Q: The target is an HMA domain-containing protein from Prolixibacteraceae, or possibly one domain of it: MKTSLLLSLFILIAVACNQKDTKTAPEKAVADIELVYHVEGMTCDHCEMSIQKGVNELEGIAEVQANHEDSTTRVVYNPSVTDPGKIMAAIEKRGYRVVK

The starting nanobody, numbered sequentially: QVQLVESGGGSAQPGGSLRLSCAVSGSLSGLKAMGWFRQAPGKQRELVARIYKRSGTTNYADSVKGRFTISRDNGWNTVYLQSNSLKPEDSAVYYCNVIKYNEDTLLNDHYWGQGTQVTVSS

In silico complex, binder last:
Amino acid sequence: MKTSLLLSLFILIAVACNQKDTKTAPEKAVADIELVYHVEGMTCDHCEMSIQKGVNELEGIAEVQANHEDSTTRVVYNPSVTDPGKIMAAIEKRGYRVVK
Amino acid sequence: QVQLVESGGGSAQPGGSLRLSCAVSGSLSGLKAMGWFRQAPGKQRELVARIYKRSGTTNYADSVKGRFTISRDNGWNTVYLQSNSLKPEDSAVYYCNVIKYNEDTLLNDHYWGQGTQVTVSS
């Protein structure tokens, strides 16, 4: 029988196959949450890239995909690390308006 | 590109321990997080533990809190899952996962290992 004492670690914790395809959407983990924001002011691919860059500066983002054709930004995030308000603020910091 | 190879799986008795390792080779440019997922037959793949590069923050599924510990070496070339107090419901294929931000596409890329089987006898 193996004995392993890891009690102190609680305090510190402080708790695919084929690459031929271009990046597929990440497989959503049970703990991560998907949220879709409606975002005004996206008119082109450059707008999408700006939103994606801004949101990806947050920790806890597994995926962000902005789409100017339907005015959406889909985010998959870890709710123990970030939250919908921080994500919305990141989008708005790039100069776009999140519609509630 | 990044390649991930898991090791350390195998059979355990209830209450036993296993230490899983994931060897990470290739560029770590843009590394955001490393983690462990598991999938039992007929079930969805679920997050077990994740560690974030910037903050060092760790995150665990409720079902493993207090029993499992994620860690890594200083260079992020290996991520570990110390799995203690194992239960039959911990039996699954365990997958290593790496998230990297791609500065060319401005998207996150996910990389997965081939998996290592953990079997805890009932």

A: All structures and effects on binding here are computed from a model's assessment of the interface, not measured.

Q: What does R50L+Y52D+N108L do?

A: The binder's Arg50 forms a salt bridge with target Asp32. Its Tyr52 lies against the target's Glu59, Gly60 and Val81 and hydrogen-bonds to Asn78, while its Asn108 bonds to target Asn56 and the Ile61 and Ala62 backbone. Predicted affinity decreases sharply, and the mutant cannot be placed reliably. Losing these polar links together probably hurts, though no substitution can be singled out.

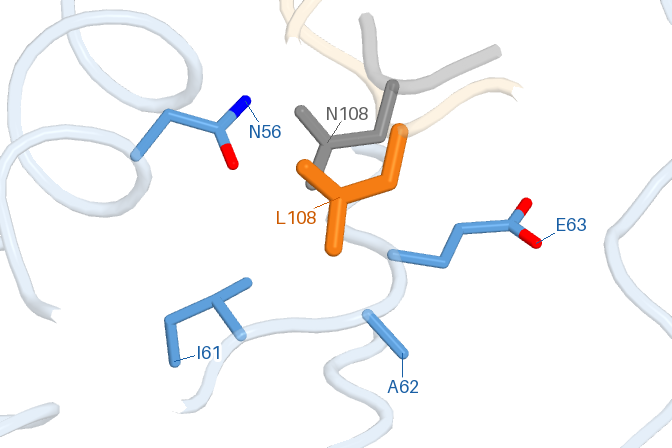
N108L near target Asn56, Ile61, Ala62 and Glu63, with old side chains gray, new ones orange and target residues blue. The close-ups each come from a single predicted structure, whose polar contacts are dashed; the text goes by what most predictions agree on, which may be fewer bonds.

Q: And Y52L+T58D+Y101D?

A: Besides Tyr52, this replaces binder Thr58, which has no lasting contact, and Tyr101, which rests on target Asn56. The mutant ranks far lower, with no dependable binding arrangement. Removing aromatic rings and adding negative charge near an acidic loop are both plausible causes.

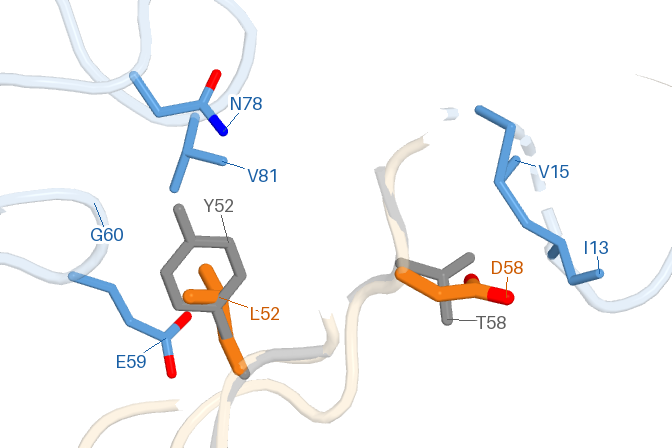
Y52L and T58D with target Ile13, Val15, Glu59, Gly60, Asn78 and Val81.

Q: How about Y52H+L106N+D109M?

A: Tyr52 changes again, along with binder Leu106, which touches target Met49, and Asp109, which has no regular partner. The predicted loss is large and the placement uncertain. Histidine may be too short to replace tyrosine, and asparagine too polar for Met49.

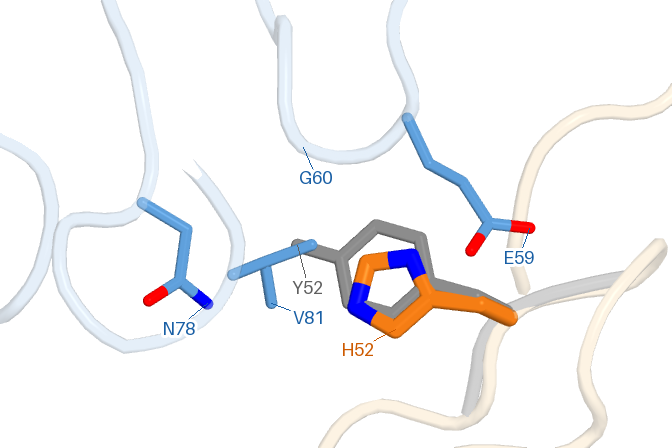
Y52H beside target Glu59, Gly60, Asn78 and Val81.

Q: What happens with K32R alone?

A: In CDR1, Lys32 hydrogen-bonds to the side chain and backbone of target Asn56. The mutant underperforms badly in silico. Arginine keeps the charge, and with no trustworthy complex to inspect, the drop is unexplained.

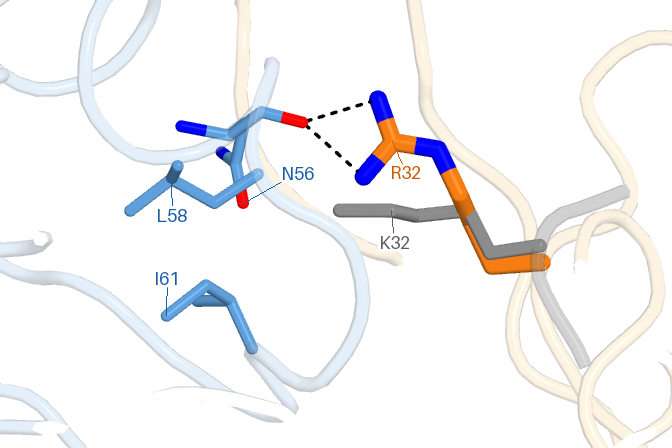
K32R near target Asn56, Leu58 and Ile61.

Q: What about Y52N+T58Y+T105Y?

A: Of these binder residues, Tyr52 covers the target's Glu59 loop, Thr58 is free, and Thr105 only grazes target Gln52. This is a much poorer predicted binder, with no settled position. Every mutant so far that replaces Tyr52 has fared badly, suggesting its ring matters, but each has other substitutions too.

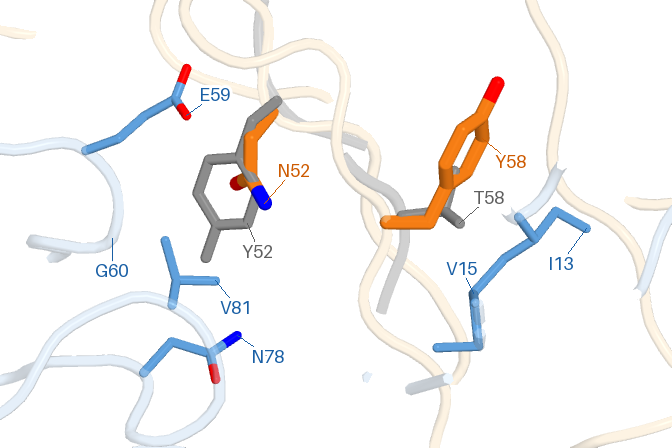
Y52N and T58Y with target Ile13, Val15, Glu59, Gly60, Asn78 and Val81.

Q: And K32R+R54K+L106F?

A: The binder's Lys32 holds target Asn56, and its Leu106 meets Met49. Its Arg54 bonds to the target's Glu57 backbone and, through its own backbone, to Glu59. The mutant outperforms the start in silico and becomes the working design.

The binder shifts, and Phe106 spreads across Met49, Gln52 and Lys53 on the target helix, its backbone bonding to Asn56. Arg32 keeps the bond to the Asn56 backbone, and Lys54 the one to Glu59. The broader aromatic contact may explain the gain, but it is not isolated. The effect of K32R evidently depends on its company.

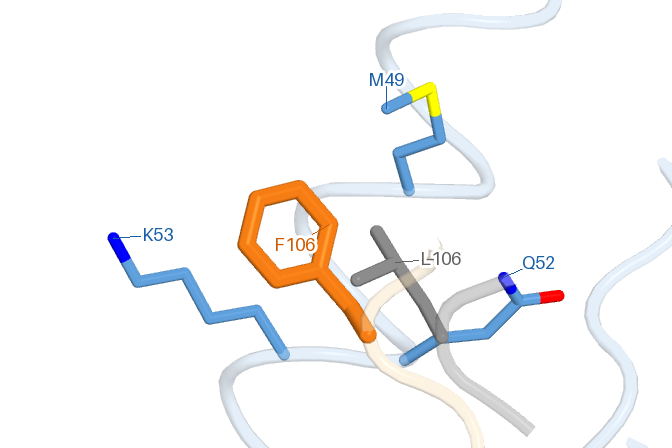
L106F beside target Met49, Gln52 and Lys53.

Q: What does S55D do to that design?

A: In CDR2, Ser55 hydrogen-bonds to target Glu59 through both side chain and backbone. The mutant ranks far lower. Asp55 finds no stable partner, the binder moves, and its Tyr52 loses target Glu59, Asn78 and Val81. Replacing a hydrogen-bond donor with a negative charge probably repels the glutamate.

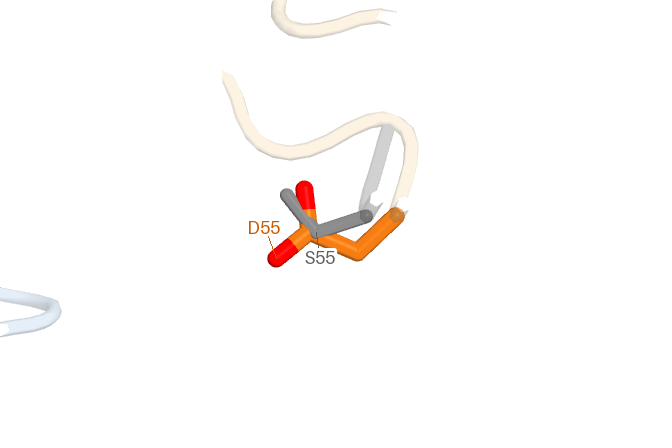
S55D, with no target residue close enough to draw.

Q: How does R32D+Y52F+L107Y fare?

A: Binder Arg32 bonds to the target's Asn56 backbone, Tyr52 bonds to Asn78, and Leu107 leans on Gln52. Predicted affinity decreases. The binder's new Asp32 bonds to the target's Gly60 backbone instead, Phe52 keeps the packing without the hydrogen bond, and Tyr107 touches Gln52 and Gln65. The lost bonds may outweigh the added contacts.

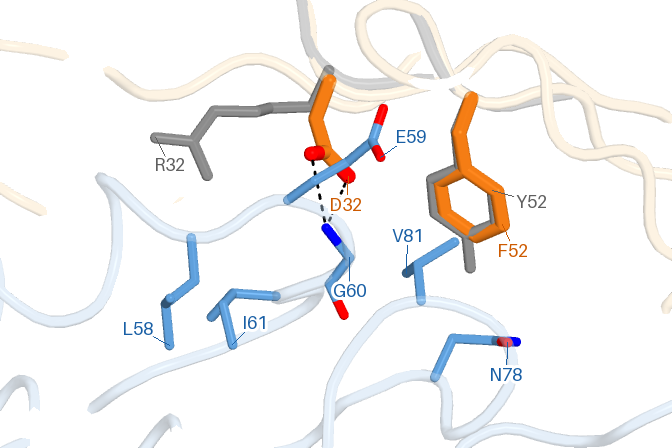
Y52F and R32D with target Leu58, Glu59, Gly60, Ile61, Asn78 and Val81.

Q: And T58K?

A: Binder Thr58 has no persistent contact with the target. The result is a predicted gain, and Lys58 joins the working design. The binder shifts, but the lysine finds no steady partner either, so contacts do not explain it. Longer-range attraction to the target's acidic residues is one possibility.

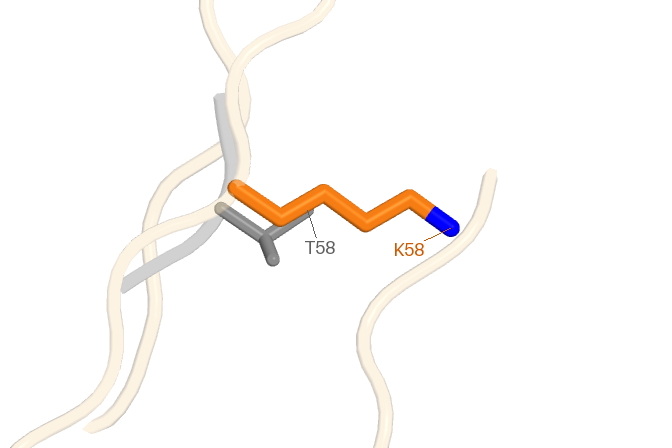
T58K, with no target residue near enough to show.

Q: What about H110N?

A: In CDR3, His110 hydrogen-bonds to the backbone of target Ala62. The mutant is a poorer predicted binder. Asn110 only brushes target Thr24 and Ala62, and as the binder moves, its Arg32 loses a bond to the target's Leu58 backbone. Asparagine may be too short to hold Ala62.

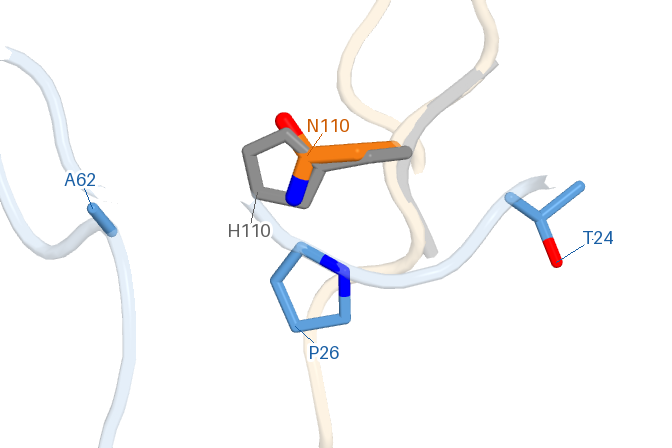
H110N near target Thr24, Pro26 and Ala62.

Q: How does T105N compare?

A: Binder Thr105 makes only glancing contact with target Gln52. Predicted affinity increases, and Asn105 enters the working design. Its backbone now bonds to Gln52, and in the shifted complex the binder's Arg32 settles against target Asn56. Since the new bond uses backbone, asparagine may help by favoring a suitable loop shape.

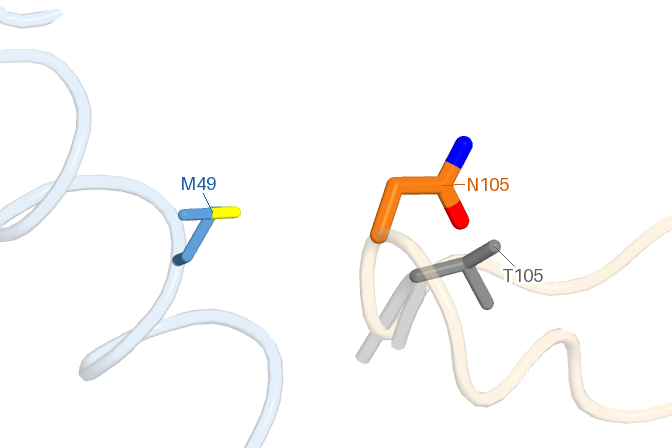
T105N near target Met49.

Q: And L107G?

A: Binder Leu107 sits against target Gln52. The ranking is essentially unchanged, so the working design keeps leucine. Gly107 has just faint contacts with target Gln52, Asn56 and Val64, suggesting the leucine side chain contributes little.

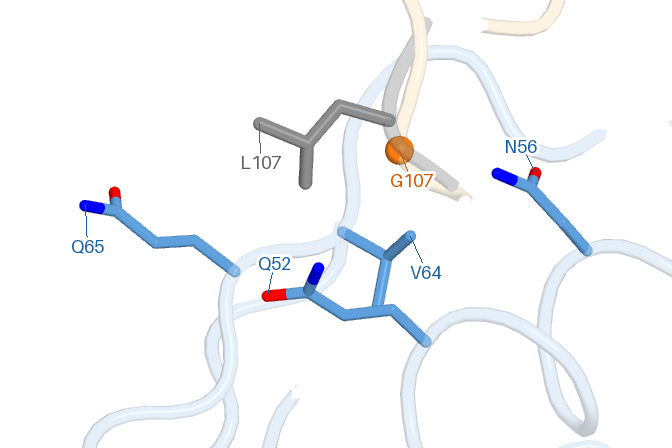
L107G with target Gln52, Asn56, Val64 and Gln65.

Q: What does Y52F do by itself?

A: The binder's Tyr52 covers target Glu59, Gly60 and Val81 and hydrogen-bonds to Asn78. The mutant underperforms in silico. Phe52 touches all these residues but cannot make the bond, so the hydroxyl appears to matter as well as the ring.

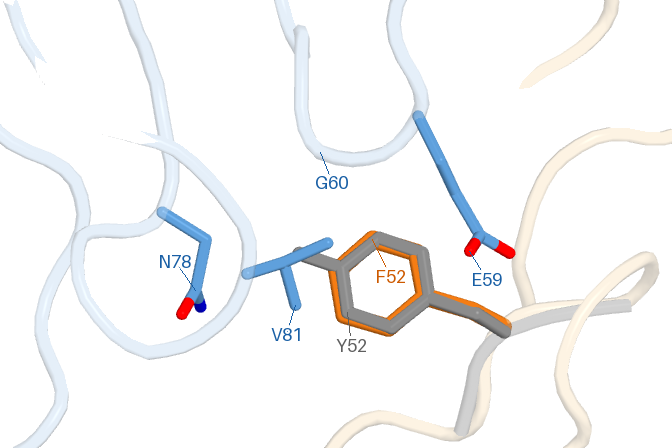
Y52F beside target Glu59, Gly60, Asn78 and Val81.

Q: How about N108K?

A: Binder Asn108 nestles against target Ala62, bonding to Asn56 and to the Ile61 and Ala62 backbone. The predicted loss is large. Lys108 still bonds to Asn56 and Ile61, but no longer to Ala62. The binder shifts, and its Arg32 loses contacts with target Asn56 and Leu58. A compact amide can both donate and accept hydrogen bonds, whereas the long, charged lysine only donates and may push Arg32 away.

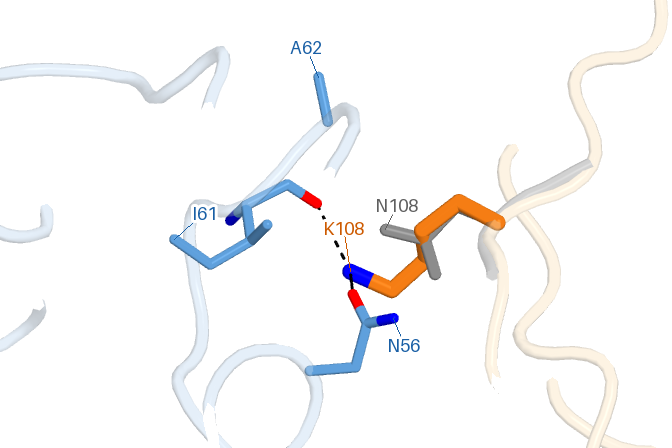
N108K with target Asn56, Ile61 and Ala62.

Q: And R50Y+Y52S+L107T?

A: Binder Arg50 pairs with target Asp32, Tyr52 covers the Glu59 loop, and Leu107 touches Gln52. The mutant ranks far lower, and its position on the target is unresolved. Since glycine is tolerated at binder position 107, losing the salt bridge and the Tyr52 ring is the likelier cause.

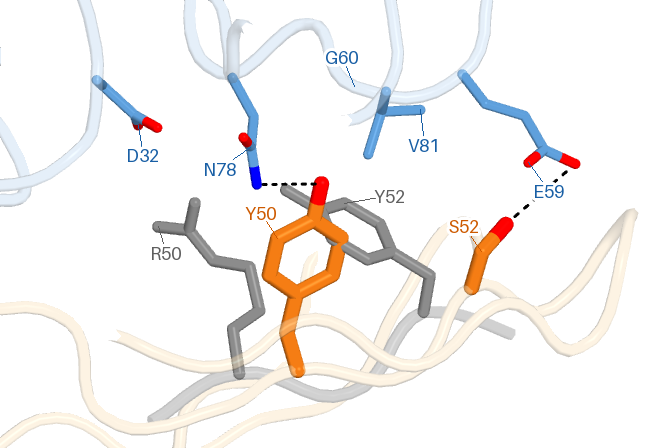
Y52S and R50Y with target Asp32, Glu59, Gly60, Asn78 and Val81.

Q: What happens with K54R?

A: Binder Lys54 bonds through its backbone to target Glu59. Predicted affinity stays about level, and the working design retains lysine. With a shift of the binder, Arg54 bonds to the target's Glu57 backbone and lies against Glu59. Either basic residue seems to suit, hinting that the earlier combined gain owes more to L106F than to R54K.

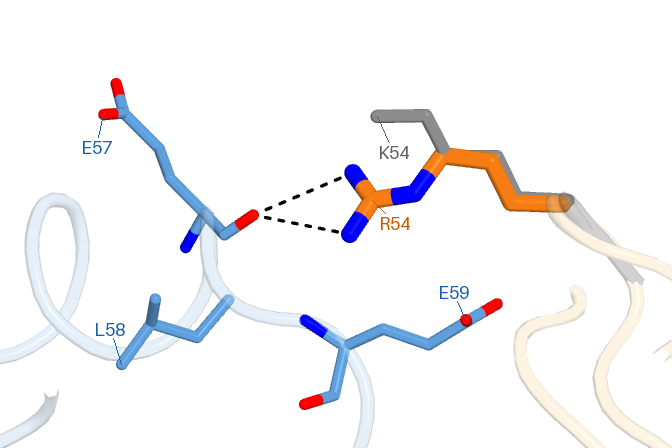
K54R near target Glu57, Leu58 and Glu59.

Q: Which design is best overall?

A: The working design, K32R+R54K+T58K+T105N+L106F, ranks far above the start and has a confidently predicted interface: QVQLVESGGGSAQPGGSLRLSCAVSGSLSGLRAMGWFRQAPGKQRELVARIYKKSGTKNYADSVKGRFTISRDNGWNTVYLQSNSLKPEDSAVYYCNVIKYNEDNFLNDHYWGQGTQVTVSS

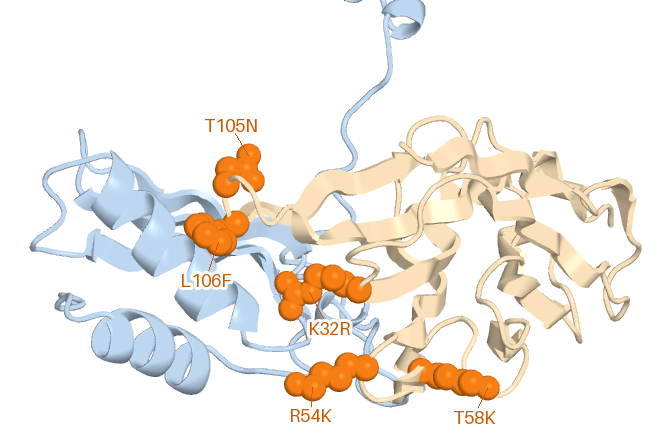
The final complex, with the target pale blue, the binder pale orange and side chains that differ from the start as orange spheres.

Q: What does this target want from a binder?

A: The predictions favor a CDR2 matched to the target's Glu59 loop and its surroundings. That means tyrosine at binder position 52 for both packing and the Asn78 bond, serine at 55 to bond with Glu59, and lysine or arginine at 54. Lysine is favored at 58 despite having no steady contact. The best design also keeps Arg50 paired with target Asp32, though that bridge is never changed alone.

Around target Asn56 and the Ile61 and Ala62 backbone, they favor well-fitted hydrogen bonding from binder Asn108 and His110. Binder Arg32 contributes there too, but K32R is favored only in combination. Along the target helix, they favor asparagine at binder position 105 and probably an aromatic ring at 106 over Met49, Gln52 and Lys53, while 107 tolerates even glycine.

They disfavor a negative charge facing target Glu59, removing the hydroxyl or ring of binder Tyr52, lysine at 108, and shortening His110 to asparagine.